Designing an antibody against ThiS

ThiS is a small sulfur-carrier protein of thiamine biosynthesis, and our target comes from Capnocytophaga. The site is centered on a helix and the loop that follows it, with neighboring strands and loops forming its edges.

The target sequence: MEITINNQSVHFEKQPLLEELVLSFTSGKINGIAVALNGKVIAKEQWTATLVNTSDNVLIITATQGG

The starting binder, an antibody Fv with heavy-chain and light-chain variable domains: VH: QVQLPESGPRLVKPSETLSLTCSVSGESIGSRLTGWTWIRQHPGKGLEWIGNIHRIEYITYSPSLKTRLTISIDTSKNQFYLRLNSATAADTAVYYCARLSFKYGGSEGDSEAIDVWGQGTTVTVSS VL: DIVMTQSPLSLPVTPGEPASISCRSSQSYNDNGIEIDVDWYLQKPGQSPQLLIYLNSIRASGVPDRFSGSGSGTYFTLKISRVEAEDVGVYYCMQNDFTIYTFGQGTKVEIK

Computed backbone of the complex, before any changes:
């Protein structure tokens, strides 16, 4: 399956939970980030219950400086 | 106890592919909150990160090695692999595989850390 | 790329005395706007590295409380309150951002 993370196309053999994808991509540095799936912000507590599908667009956004 | 023995040819000829296997025991390589990494250490030098792979097969590579480097995982064999094409004498090193674990830090934040290391295998690239 | 620079590179110590190792990063934020934090590793003679400290200051499981870490911005410190003979080896700081892990060049600690 193929998805987009921060405008980069990424191939996965196994369908990920959003949590797994975010932790892998950020090297576990999740403080001060927000995650949007197909334009909708997904709260941190929902990441373990959110599956990522083929052609999904994931945007990982860092908080502004000063946070 | 988690153990990460490295294996592969100890002598590699220039221009050939350096190939190593990390065999994970005591834990499933598909564990949810873990990743896997390769690090090397040249003779008399410090540590150099090579690349990471997670169970979802998200892979990152050191920029200096990226064009020659392939890291892969086989969850059915509980192994992950390093392939470094077009080897040169500069690739002579001790190669370590290791486990990345997500560490929860509370108010300190969260991060990955390299918390279990293999014993290392020496690979020499020479004619 | 973020460069991690350790000081000193060689640290002769007397058992029972304190020791301090510093690590400086070339920038205080990674390319994704997250402040840099540092892990510390010890490689004892003839052994693989072992994790001592992560997230600047949190001791890994089984690490004695004589080891402590601190720092922020571009300057990070590992301290040993009372050096023991078993503490000899090479100490490395390391940072990870989303995409690149970088080690310092190492500090060799020996009993003088």
């Amino acid at each position: 399956m193929e998805i987009t993370i921060n405008n980069q196309s990424v191939h996965f053999e196994k369908q990920p939970l959003l949590e797994e994808l975010v932790l892998s991509f950020t090297s576990g540095k999740i403080n001060g980030i927000a995650v949007a799936l197909n334009g909708k912000v997904i709260a941190k507590e929902q990441w373990t219950a959110t599956l990522v599908n083929t052609s999904d667009n994931v945007l990982i956004i860092t908080a502004t400086q000063g946070g | 106890q988690v153990q990460l023995p490295e294996s592969g040819p100890r002598l590699v000829k220039p221009s050939e592919t350096l190939s190593l296997t990390c065999s994970v025991s005591g834990e499933s390589i598909g564990s949810r909150l873990t990743g896997w990494t390769w690090i090397r250490q040249h003779p008399g030098k410090g540590l150099e990160w090579i690349g990471n792979i997670h169970r979802i097969e998200y892979i990152t590579y050191s920029p200096s090695l990226k064009t020659r480097l392939t890291i892969s995982i086989d969850t059915s064999k509980n192994q992950f692999y390093l392939r470094l094409n077009s080897a040169t004498a500069a690739d002579t090193a001790v190669y370590y595989c290791a486990r990345l674990s997500f560490k929860y830090g509370g108010s300190e934040g969260d991060s990955e850390a390299i918390d279990v290391w293999g014993q290392g295998t020496t690979v020499t690239v020479s004619s | 790329d973020i460069v991690m620079t350790q000081s000193p590179l060689s640290l002769p110590v007397t058992p029972g005395e304190p020791a301090s190792i510093s690590c400086r990063s070339s920038q205080s934020y990674n390319d994704n706007g997250i402040e840099i934090d540092v892990d510390w590793y010890l490689q004892k003679p003839g052994q693989s590295p072992q994790l001592l400290i992560y997230l600047n200051s949190i001791r890994a499981s089984g690490v004695p409380d004589r080891f402590s870490g601190s720092g922020s911005g571009t300057y990070f410190t590992l301290k040993i309150s009372r050096v023991e003979a078993e503490d000899v080896g090479v100490y490395y700081c390391m940072q990870n951002d989303f995409t690149i892990y970088t080690f310092g060049q190492g500090t060799k600690v020996e009993i003088k």

Residues are numbered sequentially along each chain, without an antibody numbering scheme. Every structure and outcome here is a computed prediction, and none has been tested in the lab.

1. The first variant puts methionine in place of heavy-chain Tyr58, a CDR-H2 residue that rests against target Val10, Ser24 and Phe25. The swap is predicted to impair binding severely and is dropped. No reliable pose emerges, so we can only infer that a flexible methionine substitutes poorly for a flat ring between strand and helix.

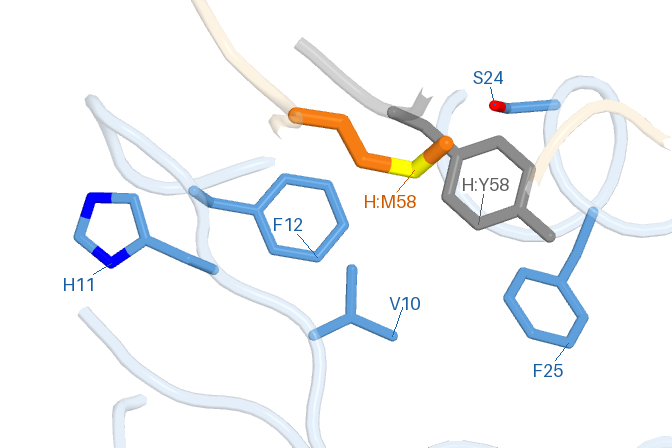
Methionine in place of heavy-chain Tyr58 near target Val10, Ser24 and Phe25, with the old side chain gray, the new one orange and target residues blue. Only one of the repeated predictions is pictured each time, with dashes for its possible hydrogen bonds; a bond that most other predictions lack is treated as absent in the text.

2. Alanine goes in place of heavy-chain Gly109, which grazes target Asn31 from CDR-H3, and histidine in place of light-chain Asn96, whose CDR-L3 backbone hydrogen-bonds to target Lys29. The pair is predicted to be harmless but brings no gain, so the starting design stays. Alanine still only brushes Asn31, and histidine leans on Lys29. Heavy-chain Ser111 loses its bond to that lysine while heavy-chain Arg32 gains contact with target Glu20, perhaps an even trade.

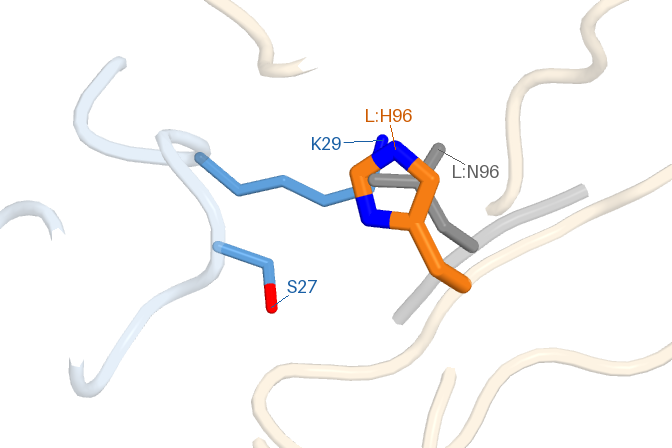
Histidine in place of light-chain Asn96, beside target Ser27 and Lys29.

3. This variant has lysine in place of heavy-chain Glu112, leucine in place of light-chain Asp37 and alanine in place of light-chain Tyr101. Glu112 (CDR-H3) and Tyr101 (CDR-L3) both touch target Ser27, the former also through a backbone hydrogen bond, while Asp37 (CDR-L1) forms a salt bridge with target Lys29. The combination is predicted to be very harmful and is discarded. It yields no trustworthy pose. Removing two acids and adding a positive charge near the target's lysine is a plausible cause, though no single swap can be blamed.

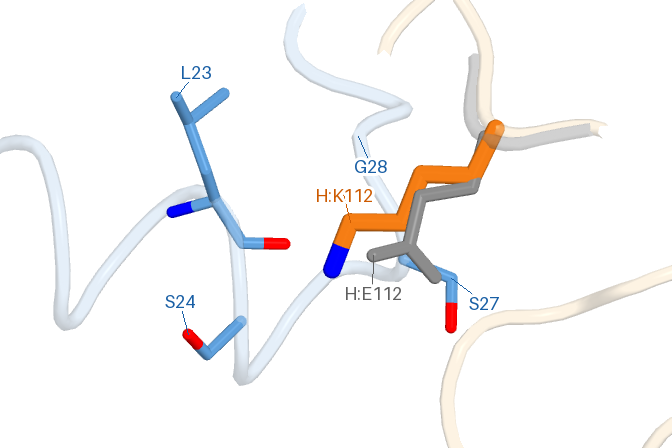
Lysine in place of heavy-chain Glu112, laid onto the starting design's pose near target Leu23, Ser24, Ser27 and Gly28.

4. Next comes tyrosine in place of heavy-chain His54, which lies against target Ser24 from CDR-H2. The swap is predicted to improve binding, making this the best design so far. Tyrosine touches the same serine, and its larger ring may cover the helix better. Nearby, target Ser27 gains a hydrogen bond from light-chain Tyr101 and loses its backbone bond with heavy-chain Glu112.

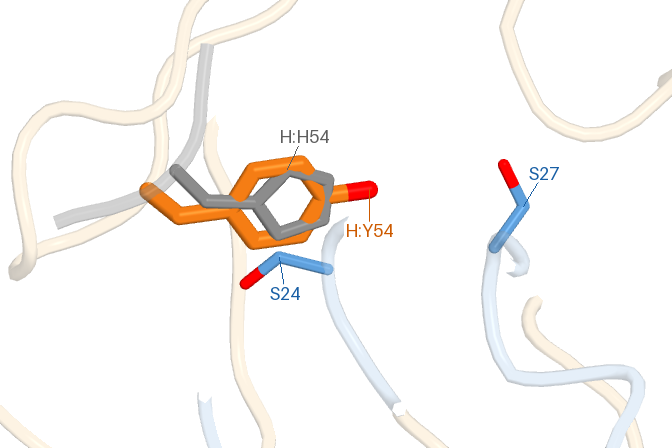
Tyrosine in place of heavy-chain His54, beside target Ser24 and Ser27.

5. In CDR-H3, tyrosine goes in place of heavy-chain Gly109, which scarcely reaches target Asn31, and glycine in place of heavy-chain Ser111, which hydrogen-bonds to target Lys29. Together they are predicted to be helpful, and both are kept. The tyrosine covers hydrophobic target Leu23 and Ile30, while the backbone of heavy-chain residues 110 to 112 bonds with that of target Ser27 and Gly28. A salt bridge to target Lys44 passes from heavy-chain Asp110 to Glu108. Glycine may let the loops lie closer while tyrosine buries a greasy patch.

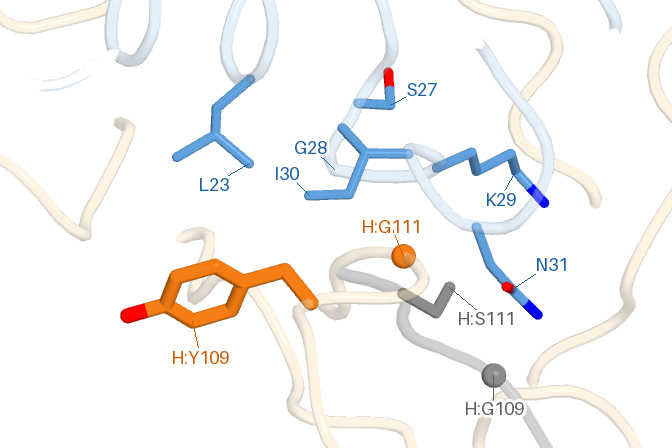
Tyrosine in place of heavy-chain Gly109 and glycine in place of heavy-chain Ser111, with target Leu23 and Ser27 through Asn31.

6. Methionine in place of heavy-chain Tyr58 returns on the updated design, where the ring still meets target Val10, Ser24 and Phe25. Again it is predicted to impair binding severely, and tyrosine stays. This time there is a pose to inspect: methionine touches target Phe12, Ser24 and Phe25 but no longer Val10. The ring's breadth and rigidity probably matter more than hydrophobicity alone.

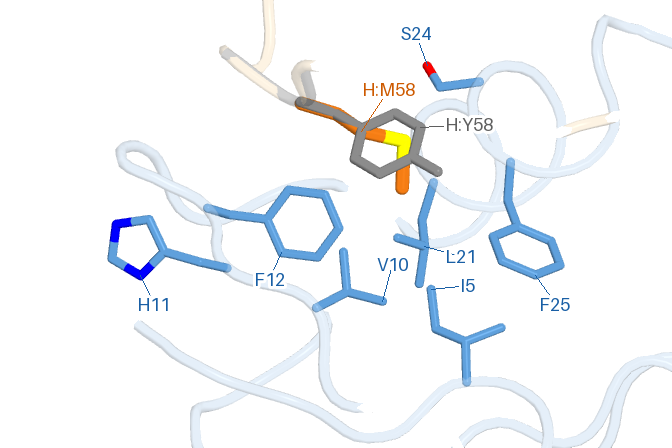
Methionine in place of heavy-chain Tyr58, among target Val10, Phe12, Ser24 and Phe25.

7. Here we have glutamine in place of heavy-chain Gly111, asparagine in place of light-chain Tyr29 and alanine in place of light-chain Asp37. The glycine bonds to the backbone of target Gly28, the CDR-L1 tyrosine skims target Gly66, and the aspartate pairs with target Lys29. Predicted to be very harmful, the variant is set aside. Glutamine makes only glancing contact, and neither new light-chain residue holds onto the target. The salt bridge disappears, as do the backbone bonds from heavy-chain residues 110 and 111 to Gly28, and either loss could contribute.

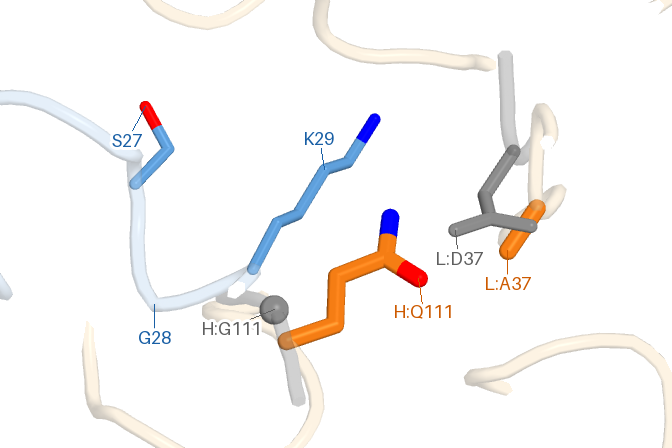
Glutamine in place of heavy-chain Gly111 and alanine in place of light-chain Asp37, near target Ser27, Gly28 and Lys29.

8. Aspartate goes in place of heavy-chain Glu57, which touches target Glu13 from CDR-H2. With it come tryptophan in place of heavy-chain Gly111 and glutamate in place of light-chain Asp37, the partners of target Gly28 and Lys29 respectively. These swaps are predicted to impair binding greatly, and none is kept. The complex cannot be placed with confidence. Since both acid swaps preserve charge, bulky tryptophan against the target's backbone is the likeliest suspect.

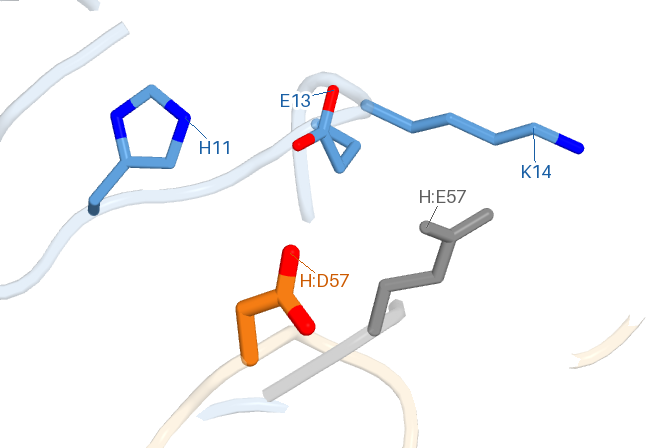
Aspartate in place of heavy-chain Glu57, near target His11, Glu13 and Lys14.

9. This variant puts asparagine in place of heavy-chain Tyr54, which rests on target Ser24, and serine in place of heavy-chain Gly111, the backbone partner of target Gly28. It is predicted to be harmful, leaving the best design so far unchanged. Asparagine hydrogen-bonds to Ser24 and serine keeps the Gly28 bond, but target Ser27 loses contact with heavy-chain Phe102 and a hydrogen bond from heavy-chain Glu112. A new polar bond apparently cannot make up for a looser fit.

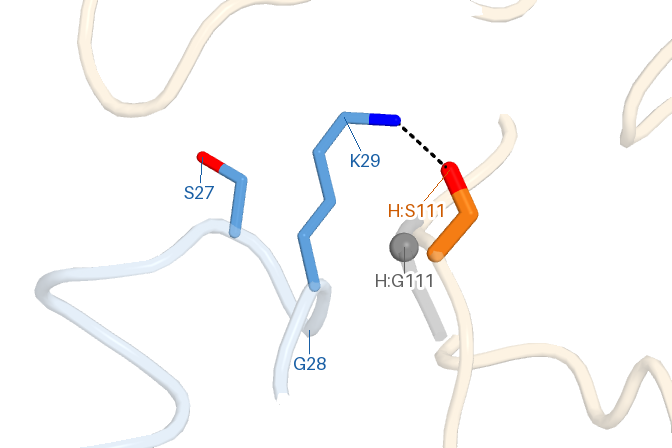
Serine in place of heavy-chain Gly111, beside target Ser27, Gly28 and Lys29.

10. Glycine goes in place of heavy-chain Glu57, alanine in place of heavy-chain Glu112 and phenylalanine in place of light-chain Asn32. The old residues respectively touch target Glu13, hydrogen-bond to target Ser27, and bond through the CDR-L1 backbone to target Thr62. The set is predicted to improve binding and is carried forward. The backbone bonds to Ser27 and Thr62 survive, phenylalanine meets target Phe25, and heavy-chain Leu33 settles onto the helix, although heavy-chain Arg32 loses its salt bridge to target Glu19. Both aromatic packing and the removal of an acid beside Glu13 may help.

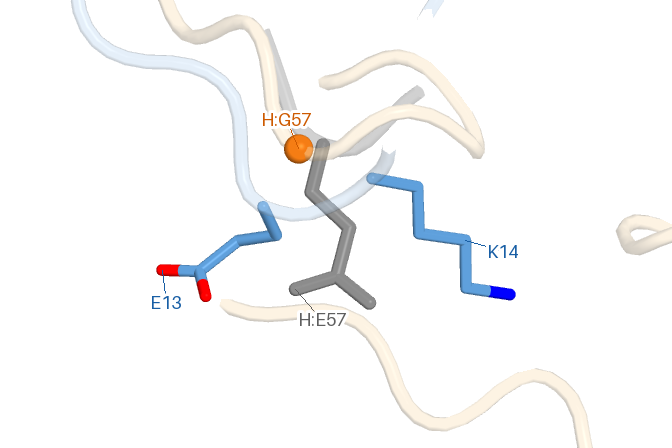
Glycine in place of heavy-chain Glu57, near target Glu13 and Lys14.

11. Now tyrosine stands in place of heavy-chain Leu33, which touches target Glu20 and Leu23 from CDR-H1, and histidine in place of heavy-chain Arg55, which forms a salt bridge with that glutamate from CDR-H2. Predicted to be helpful, the pair joins the best design so far. Tyrosine keeps the Leu23 contact and hydrogen-bonds to target Glu19, histidine hydrogen-bonds to Glu20, and heavy-chain Arg32 now bridges both acids. The helix's acidic end seems well served by one arginine flanked by hydrogen-bond donors.

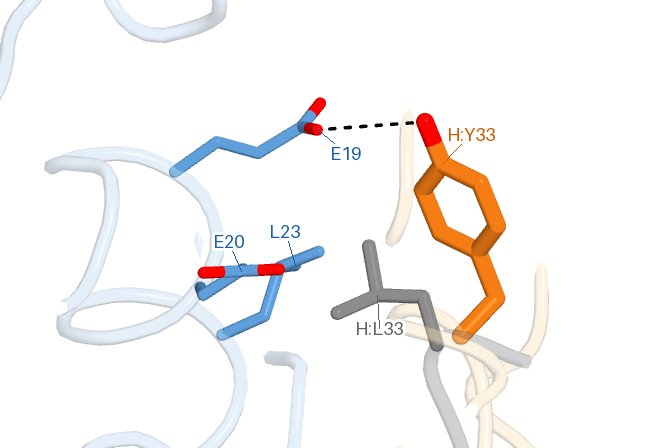
Tyrosine in place of heavy-chain Leu33, with target Glu19, Glu20 and Leu23.

12. Glutamate goes in place of both heavy-chain Ile56 and light-chain Asp37. The CDR-H2 isoleucine nestles among target Phe12, Pro16 and Glu20, with backbone bonds to target Glu13 and Lys14, while the aspartate pairs with target Lys29. The variant is predicted to impair binding and is dropped. The salt bridge and backbone bonds persist, but heavy-chain Glu56 leaves Pro16 and Glu20 and hydrogen-bonds to target Ser24. An acid probably fits poorly in this hydrophobic spot beside another acid.

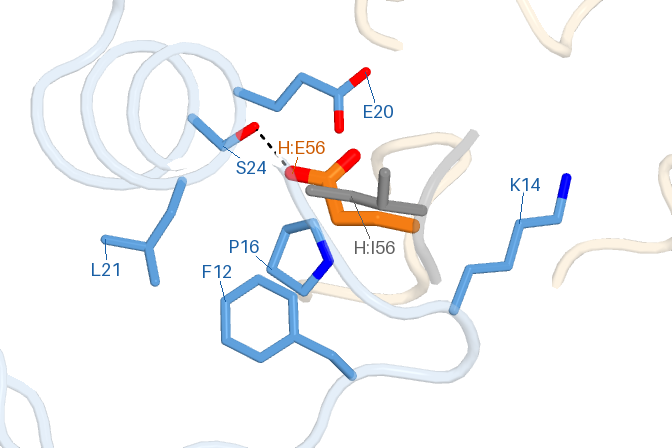
Glutamate in place of heavy-chain Ile56, among target Phe12, Pro16, Glu20 and Ser24.

13. Valine in place of heavy-chain Ile56, against target Phe12, Pro16 and Glu20, is paired with leucine in place of heavy-chain Gly111, which bonds to target Gly28. The result is predicted to be harmful, so neither stays. Valine retains isoleucine's contacts, whereas leucine has no lasting hold on the target. Heavy-chain Glu108 also loses its salt bridge to target Lys44, and heavy-chain Tyr109 its backbone bond to target Ile30, suggesting that leucine displaces CDR-H3.

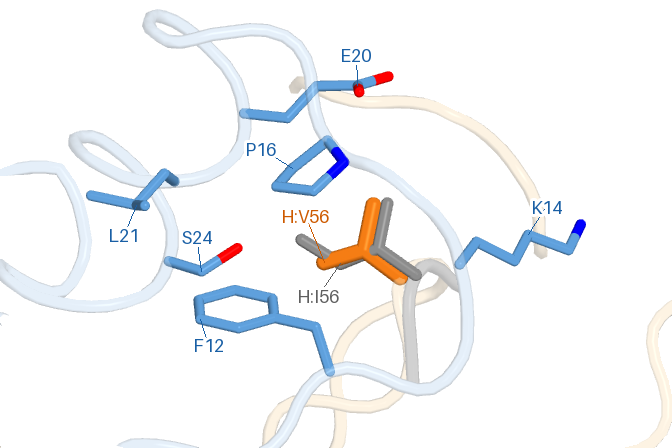
Valine in place of heavy-chain Ile56, among target Phe12, Pro16 and Glu20.

14. Arginine goes in place of light-chain Tyr101, which lies against target Ser27 and hydrogen-bonds to it. The swap is predicted to leave binding about the same and is not adopted. Arginine still bonds to the serine, which may help offset the missing ring contact and the lost backbone bond between heavy-chain Ala112 and Ser27.

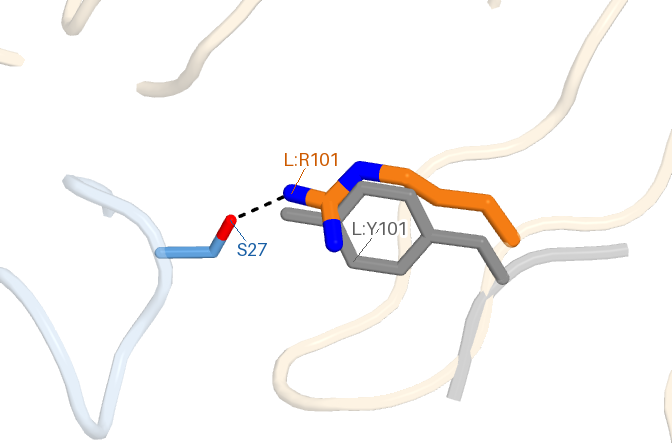
Arginine in place of light-chain Tyr101, beside target Ser27.

15. This variant has tyrosine in place of heavy-chain Gly57, which brushes target His11 through Glu13, and serine in place of light-chain Tyr29, now grazing target Thr64. It is predicted to impair binding and is left behind. Tyrosine leans on Glu13 and serine makes no stable contact, while target Lys14 loses its hydrogen bonds with heavy-chain Ile56 and Thr75, a framework residue. Glycine may allow a CDR-H2 shape that supports those bonds, though the light-chain swap could also matter.

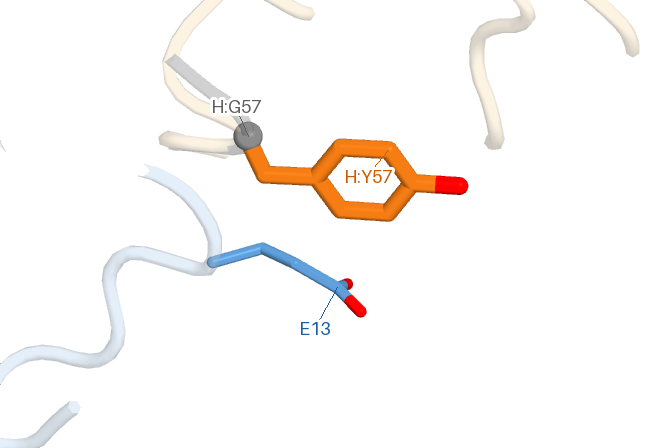
Tyrosine in place of heavy-chain Gly57, beside target Glu13.

16. Tyrosine goes in place of heavy-chain Phe102, which covers target Leu23, Ser27 and Gly28 from CDR-H3, and serine in place of light-chain Tyr101, another Ser27 partner. The swaps are predicted to be harmless, with no gain, and are not kept. The new tyrosine preserves the packing and bonds to the backbone of target Ser24, while the serine loses steady contact and heavy-chain Arg32 loses its bridge to target Glu19. Gains and losses may cancel, or light-chain position 101 may simply contribute little.

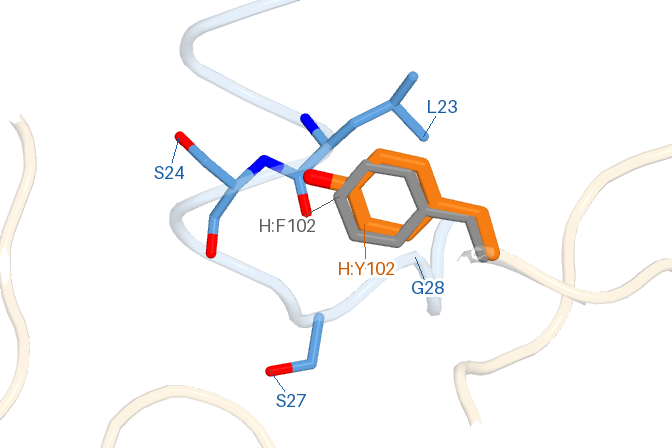
Tyrosine in place of heavy-chain Phe102, with target Leu23, Ser24, Ser27 and Gly28.

The best design overall is variant 11, predicted to bind far better than the start, with a confidently modelled interface. It carries heavy-chain Tyr33, Tyr54, His55, Gly57, Tyr109, Gly111 and Ala112, plus light-chain Phe32.

Its sequence: VH: QVQLPESGPRLVKPSETLSLTCSVSGESIGSRYTGWTWIRQHPGKGLEWIGNIYHIGYITYSPSLKTRLTISIDTSKNQFYLRLNSATAADTAVYYCARLSFKYGGSEYDGAAIDVWGQGTTVTVSS VL: DIVMTQSPLSLPVTPGEPASISCRSSQSYNDFGIEIDVDWYLQKPGQSPQLLIYLNSIRASGVPDRFSGSGSGTYFTLKISRVEAEDVGVYYCMQNDFTIYTFGQGTKVEIK

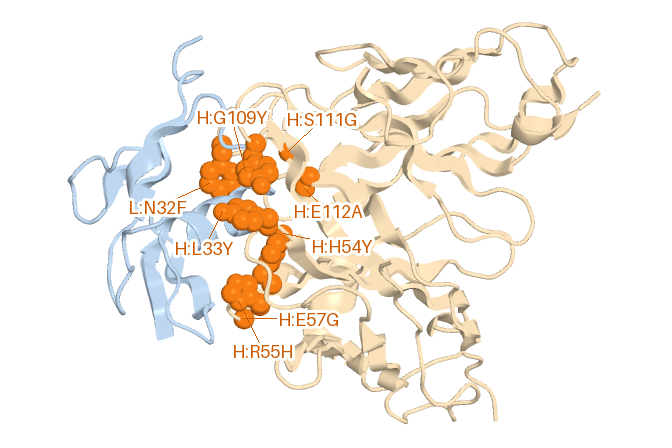
The whole final complex, with the target pale blue, the binder pale orange and side chains that differ from the start as orange spheres.

What does ThiS want from a binder? Along its helix, the predictions favor rings and hydrophobic side chains. The clearest evidence is for heavy-chain Tyr58 beside target Val10 and Phe25, and heavy-chain Tyr54 over target Ser24, both tested through single swaps. Combined swaps also support heavy-chain Ile56 against target Phe12 and Pro16, heavy-chain Tyr109 across target Leu23 and Ile30, and light-chain Phe32 against target Phe25. Heavy-chain position 102 appears to accept phenylalanine or tyrosine, and light-chain position 101 looks more tolerant still.

At the following loop, the predictions favor close backbone pairing, with glycine at heavy-chain position 111 and an acid at light-chain position 37 facing target Lys29. Target Glu19 and Glu20 suit the donors offered by heavy-chain Arg32, Tyr33 and His55. The changes to avoid are methionine at heavy-chain position 58 and, judging from combined swaps, an acid at heavy-chain position 56, bulk at heavy-chain positions 57 and 111, and loss of the charge at light-chain position 37.